Mutating a nanobody against a DNA-packaging protein

A glutamate projects from a helix of the target, a DNA-packaging protein from Eubacteriales (possibly just one domain of it). Around it, helices and loops present a mixture of acidic, polar and aromatic side chains, and this was the site offered to a 114-residue nanobody. Every structure and binding outcome described here came from a model, and none was measured.

Target sequence: MSQVEDIRRALRISNDSLDDEIRDTIDAAVLDLRTAGAGRGDVDALTRMAVKLYARWQFDYRGKGEQYRQAYESLKAALSLCPEYREDDGDG

Starting nanobody: QVQLVESGGGLVQAEGSLRLSCLVSGDTSGTIFLGWYRQAPGKQREFVARINKAGSTLYADSVRGRFTISKDNSKKTLYLQMGSLQPEDTAVYYCRLSSGTAYWGQGTQVTVSS

The two are predicted to dock like this:
Amino acid sequence: MSQVEDIRRALRISNDSLDDEIRDTIDAAVLDLRTAGAGRGDVDALTRMAVKLYARWQFDYRGKGEQYRQAYESLKAALSLCPEYREDDGDG
Amino acid sequence: QVQLVESGGGLVQAEGSLRLSCLVSGDTSGTIFLGWYRQAPGKQREFVARINKAGSTLYADSVRGRFTISKDNSKKTLYLQMGSLQPEDTAVYYCRLSSGTAYWGQGTQVTVSS
């Protein structure tokens, strides 16, 4: 199952008409995690959950986008403090 | 049922600025995103920026900090303010509306000379 298909299912989208937006959303989530210093994490359940929350925020899933934004920001902050997800950066 | 017409493209020198407009007409109910993509000749189309119905914005890394997307719902117009333009920004820029399906405009050419 591709990550695009996983996100499409999480958004309750039944066709591939918005796969470009989904792919761009996934790419943006990964970049945002890297920018916050949480970009080293391997693909796992927490990383997949973060991308799912980000997508629901961006798509304003069921009108609850702001709630998903807050959940995403909380998870991102937690991941940036976890050694397994933290990117090494000599300059910070 | 949805039509998108881009305007504002042109020839500009490096470090210059342009503002693109996209006039949206037709049935826009159910819109999730309005956005901009670009395509240089012989290359794949790439994402530039989008805005969702709640106003949250997203930018490609290559344009973050230089471009600003906005919309004016009363004028049914999507904007892309492009600053600090470089030759690599040269492309045809396309407006996209995403709802139950996706709609594209015909594009506007932006050419940045050094």

Numbering runs sequentially along each chain and follows no antibody scheme. A script chose the mutations, all in the binder, and each trial was compared with the parent sequence, meaning the best design up to that point.

The first trial changed Phe33 to Leu in CDR1 and Ser98 to Asp in CDR3. Phe33 had rested against the target's Glu21, Gln58 and Phe59, while Ser98 hydrogen-bonded to Glu21. The pair made for a far worse predicted binder, and no reliable placement emerged. Losing an aromatic face and setting an acid beside a glutamate could each have been responsible.

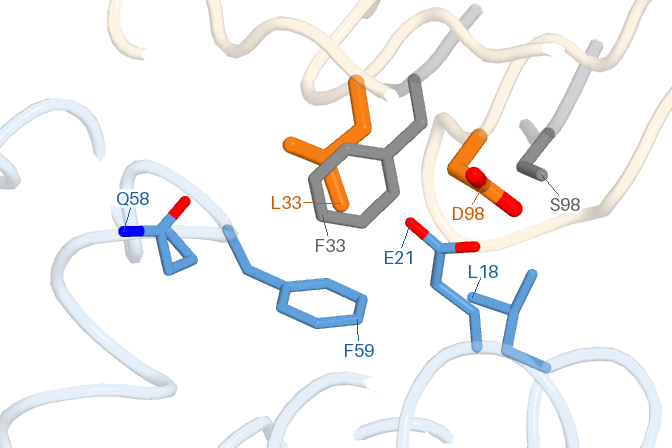
Phe33 to Leu and Ser98 to Asp, with old side chains in gray, new ones in orange, and target Leu18, Glu21, Gln58 and Phe59 in blue. These views use one predicted model apiece and draw its polar contacts as dashes; the text goes by what most predictions agree on, which may be fewer bonds.

Next came Ile32 to Thr in CDR1 and Gly100 to Ile in CDR3. Ile32 had leaned on the target's Phe59, and Gly100 only grazed its Asn15 and Ser17. The model flagged a loss of affinity. Thr32 still met Phe59, and Ile100 formed a backbone hydrogen bond to Ser17. Threonine may have been too polar a partner for the ring, though neither mutation was tested alone.

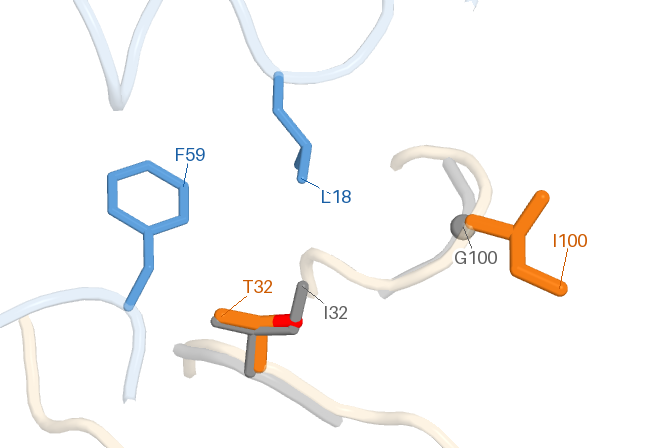
Gly100 to Ile and Ile32 to Thr, with target Leu18 and Phe59.

The third trial combined Ser56 to Asn and Leu58 to Phe in CDR2 with Arg96 to His in CDR3. On the target, Ser56 had hydrogen-bonded to Trp57, Leu58 had touched Ala28, and Arg96 had made a salt bridge with Glu21. This binder was predicted to rank far below the parent sequence, and its position was uncertain. Histidine, shorter and mostly neutral, would probably replace arginine poorly, but the other mutations may have contributed.

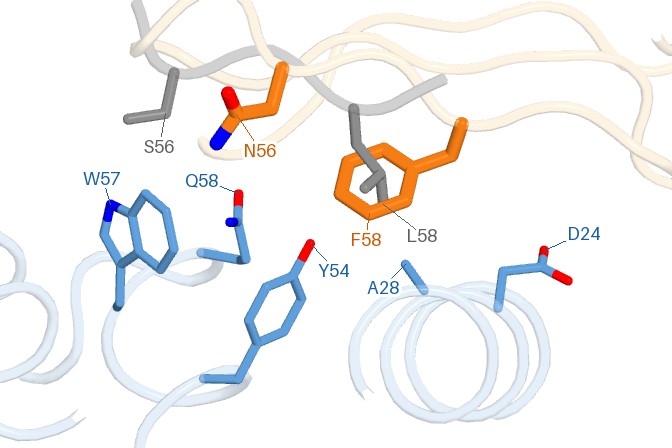
Leu58 to Phe and Ser56 to Asn, with target Asp24, Ala28, Trp57 and Gln58.

Leu58 to Phe was then paired with Ser99 to Asp in CDR3. Leu58 had lain against the target's Ala28, and Ser99 had brushed its Leu18. In the model, the variant badly underperformed the parent sequence and found no convincing pose. A rigid ring might have crowded the helix, or the added acid might have been repelled by this acidic site.

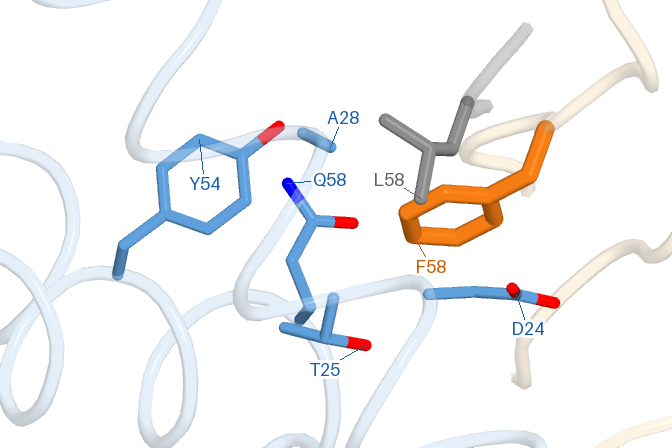
Leu58 to Phe, with target Asp24, Thr25, Ala28, Tyr54 and Gln58.

The fifth trial made Phe33 to Leu, Arg96 to Asn and Ser98 to Glu, replacing residues that all touched the target's Glu21. With these swapped in, the predicted binder ended up far weaker, with no dependable pose. Removing a positive charge while adding a negative one plausibly turned attraction to Glu21 into repulsion.

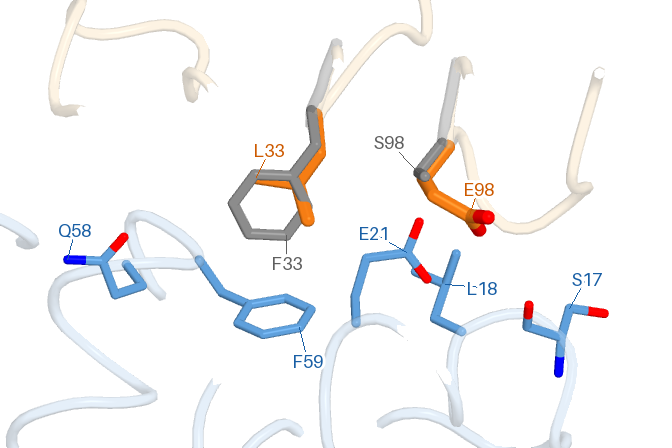
Phe33 to Leu and Ser98 to Glu, overlaid on the earlier design's pose, with target Glu21, Gln58 and Phe59.

Asn52 to Phe in CDR2 followed, together with Ser98 to Ile and Ser99 to Phe. Asn52 had hydrogen-bonded to the backbone of the target's Gln58, Ser98 had bonded to Glu21, and Ser99 had skimmed Leu18. The predicted interface was far worse than that of the parent sequence, and the binder could not be placed with confidence. The new hydrophobic side chains could not supply those hydrogen bonds, and their bulk may have added to the cost.

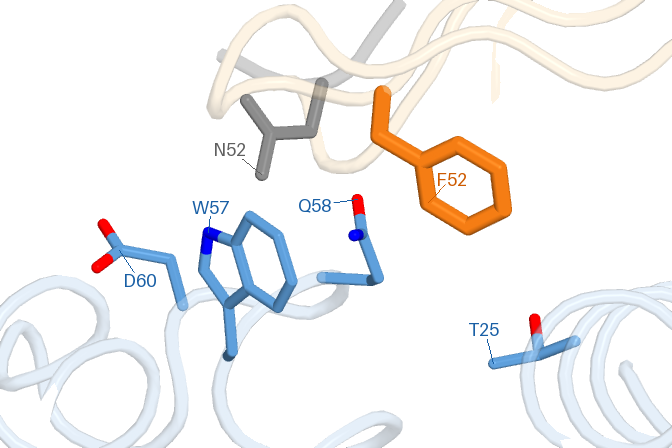
Asn52 to Phe, with target Thr25, Trp57, Gln58 and Asp60.

The seventh trial took Ser56 to Thr and Gly100 to Met. Ser56 had hydrogen-bonded to the target's Trp57, and Gly100 had sat at the fringe of Asn15 and Ser17. These made for a better predicted binder, which became the parent sequence. Thr56 packed against Trp57, while Met100 still only grazed the loop. Threonine's extra methyl group may have suited the indole ring, although the credit cannot be divided.

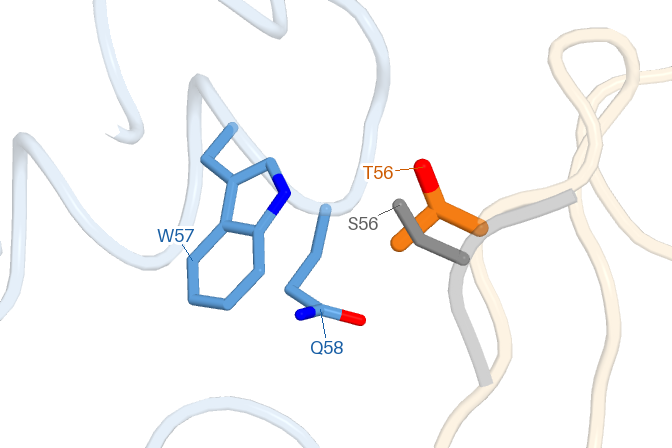
Ser56 to Thr, with target Trp57 and Gln58.

Lys53 to Arg in CDR2 was tried alone. The lysine had touched the target's Asp60 in the starting design but held no steady contact in the current parent sequence. The model flagged a gain in affinity, and the mutation was carried forward. Arg53 lay against Asp60, formed a salt bridge with it and hydrogen-bonded to its backbone. Since the charge was unchanged, the benefit probably came from arginine's longer reach and broad, hydrogen-bonding tip.

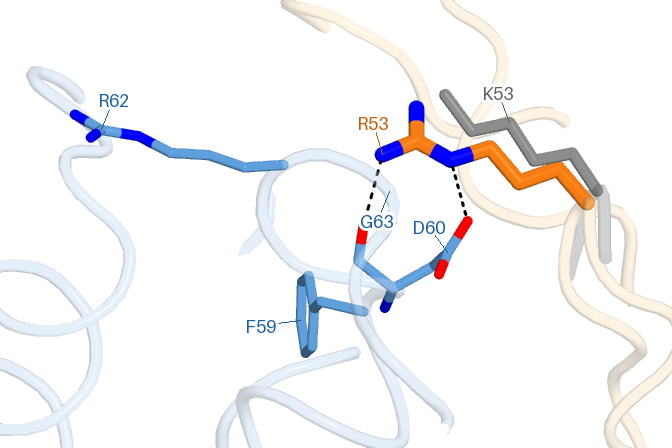
Lys53 to Arg, with target Phe59, Asp60, Arg62 and Gly63.

The ninth trial made Arg53 to Ser, Arg96 to Ser and Ser98 to Trp. Arg53 had paired with the target's Asp60, Arg96 with both Asp20 and Glu21, and Ser98 had hydrogen-bonded to Glu21. This binder was expected to rank far below the parent sequence, and it had no credible pose. Stripping away the salt bridges was a likely cause, perhaps compounded by tryptophan's size.

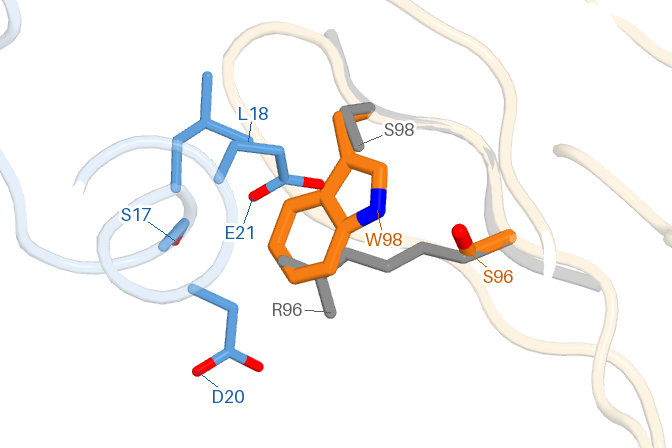
Ser98 to Trp and Arg96 to Ser, overlaid on the earlier design's pose, with target Ser17, Leu18, Asp20 and Glu21.

Phe33 to Trp came next, at the position nestled against the target's Glu21, Gln58 and Phe59. The variant was computed to underperform the parent sequence by a wide margin. Trp33 kept the same partners. The binder's Arg53 stopped packing against Asp60, while its Arg50, Thr56 and Met100 gained contacts. These shifts do not explain so large a drop, though the bigger ring may have fitted awkwardly.

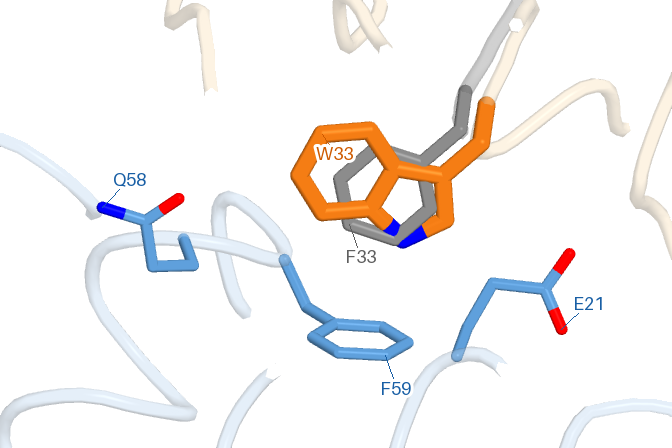
Phe33 to Trp, with target Glu21, Gln58 and Phe59.

The eleventh trial combined Ile32 to Trp, Arg53 to Pro and Ala54 to Arg. Ile32 had touched the target's Phe59, Arg53 had gripped Asp60, and Ala54 had just reached Asp60. The binder ended up far weaker in the prediction. Trp32 met Leu18 as well as Phe59, Pro53 made no lasting contact, and Arg54 took over the Asp60 salt bridge and bonded to the backbone of the target's Gly63. The contacts leave the result unexplained, but proline may have strained CDR2.

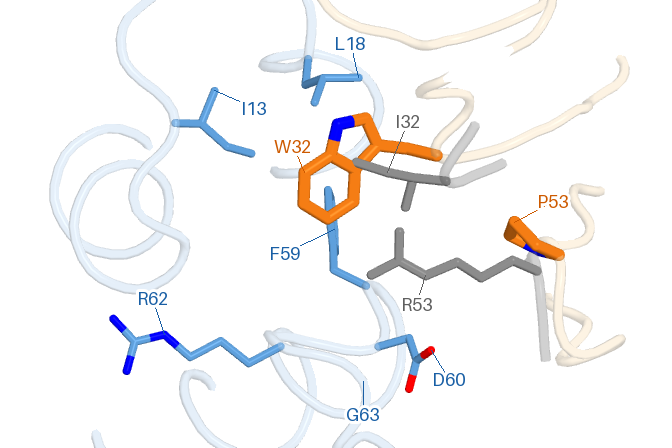
Ile32 to Trp and Arg53 to Pro, with target Leu18, Phe59 and Asp60.

Then came Arg53 to Lys, Ala54 to Ser and Thr56 to Ser. The first two positions had faced the target's Asp60, and Thr56 had rested on Trp57. The modelled interface was far worse than that of the parent sequence. Lys53 scarcely reached Asp60, and neither serine held a steady contact. Undoing two previously kept mutations apparently loosened CDR2, though Ser54 may also have mattered.

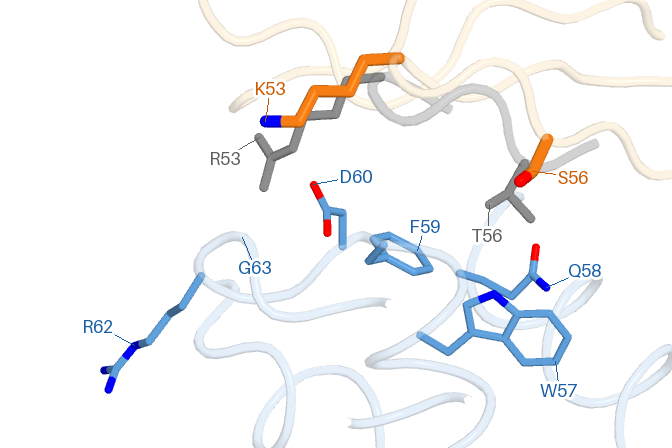
Arg53 to Lys and Thr56 to Ser, with target Trp57, Gln58 and Asp60.

The thirteenth trial made Gly30 to Asn in CDR1, Thr56 to Val, and Ala102 to Pro in CDR3. Gly30 had no steady partner, Thr56 lay on the target's Trp57, and Ala102 brushed Ser17 and Leu18. Together they made for a better predicted binder and the new parent sequence. Asn30 stayed clear of the target, Val56 packed on Trp57, and Pro102 settled against Ser17. The binder's Met100 gained contact with Ile13 and a backbone hydrogen bond to Ser17, while its Arg45 and Arg96 lost salt bridges to Asp20. Valine may have suited the ring, or proline may have steadied CDR3.

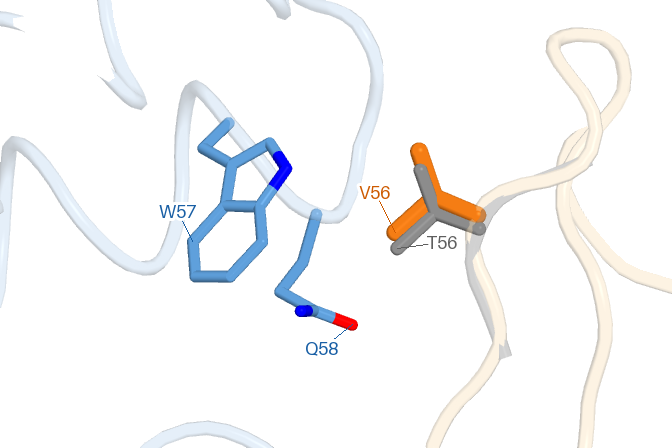
Thr56 to Val, with target Trp57 and Gln58.

Phe33 to Asp then replaced the ring lying against the target's Glu21, Gln58 and Phe59. The model flagged a large loss of affinity and gave no trustworthy pose. Aspartate presumably left a gap and repelled Glu21. Taken with the leucine and tryptophan variants, this suggested that phenylalanine's particular size and shape mattered.

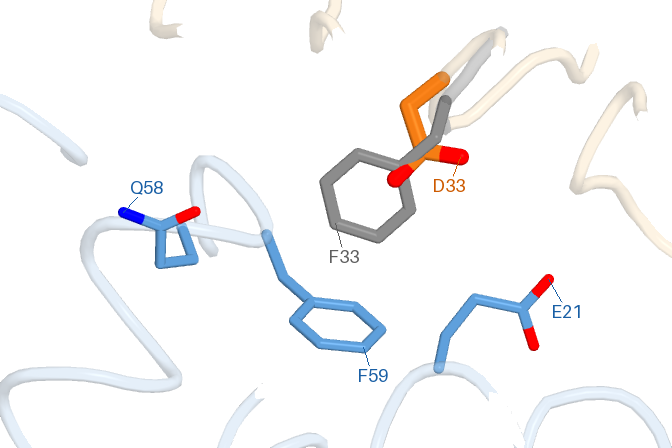
Phe33 to Asp, overlaid on the earlier design's pose, with target Glu21, Gln58 and Phe59.

Leu58 to Tyr altered the binder's contact with the target's Ala28. This variant was predicted to rank far below the parent sequence. Tyr58 still touched Ala28, but the binder's Arg50 lost its hydrogen bonds to Gln58 and the Glu21 backbone. The ring may have disturbed that neighboring network, which would also fit the earlier phenylalanine variants.

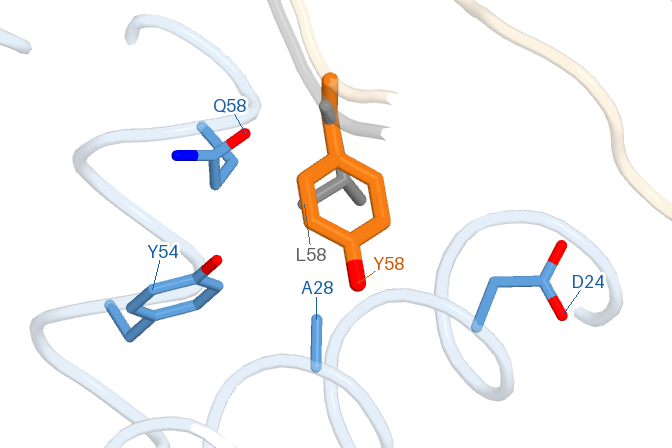
Leu58 to Tyr, with target Asp24, Ala28, Tyr54 and Gln58.

Ser98 to Asn changed a hydrogen-bond partner of the target's Glu21. In the model, this binder underperformed the parent sequence. Asn98 kept the bond and also reached Leu18 and the Ser17 backbone, while Arg96 regained Asp20 and Met100 met Leu18. However, Ile32 lost contact with Phe59, and both Arg96 and Pro102 let go of Ser17. Even a modestly larger side chain seemed to displace its neighbors.

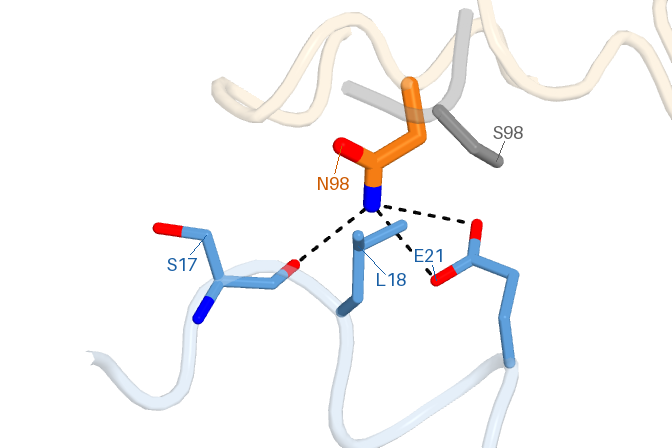
Ser98 to Asn, with target Ser17, Leu18 and Glu21.

The best design overall came from the thirteenth trial. It carried Gly30 to Asn, Lys53 to Arg, Ser56 to Val, Gly100 to Met and Ala102 to Pro, and was predicted to bind far better than the start, with a confidently modelled interface.

Final nanobody: QVQLVESGGGLVQAEGSLRLSCLVSGDTSNTIFLGWYRQAPGKQREFVARINRAGVTLYADSVRGRFTISKDNSKKTLYLQMGSLQPEDTAVYYCRLSSMTPYWGQGTQVTVSS

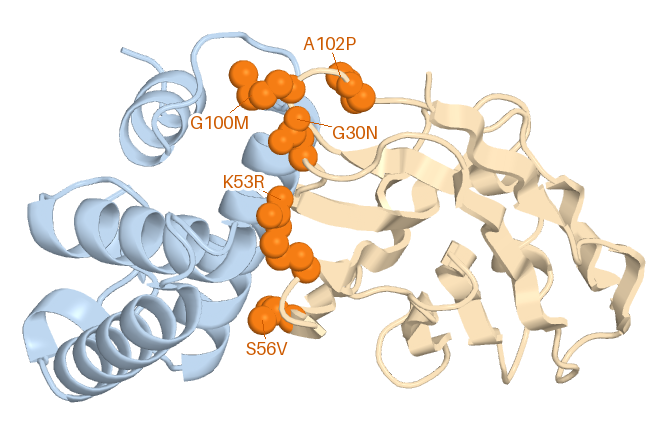
The final complex, with the target in pale blue, the binder in pale orange, and side chains that differ from the start as orange spheres.

For this target, the predictions favor surrounding its Glu21 with the binder's Arg96 for charge, a small hydrogen-bonding Ser98, and Phe33, which also covers Gln58 and Phe59. Binder Arg50 and Asn52 supply further hydrogen bonds, while framework Tyr37 and Phe47 meet the target's Asp24, and Asp61 meets its Leu31. Compact hydrophobic side chains appear to suit binder positions 32, 56 and 58, facing Phe59, Trp57 and Ala28 respectively, with Met100 and Pro102 along the target's Ile13 to Ser17 loop. Arginine is preferred to lysine at binder position 53, although its Asp60 contact was not among those of the final interface. The predictions argue against acids near Glu21, replacing Phe33, aromatic rings at position 58 and extra bulk at position 98, and probably against giving up Arg96, which was only ever changed alongside other residues.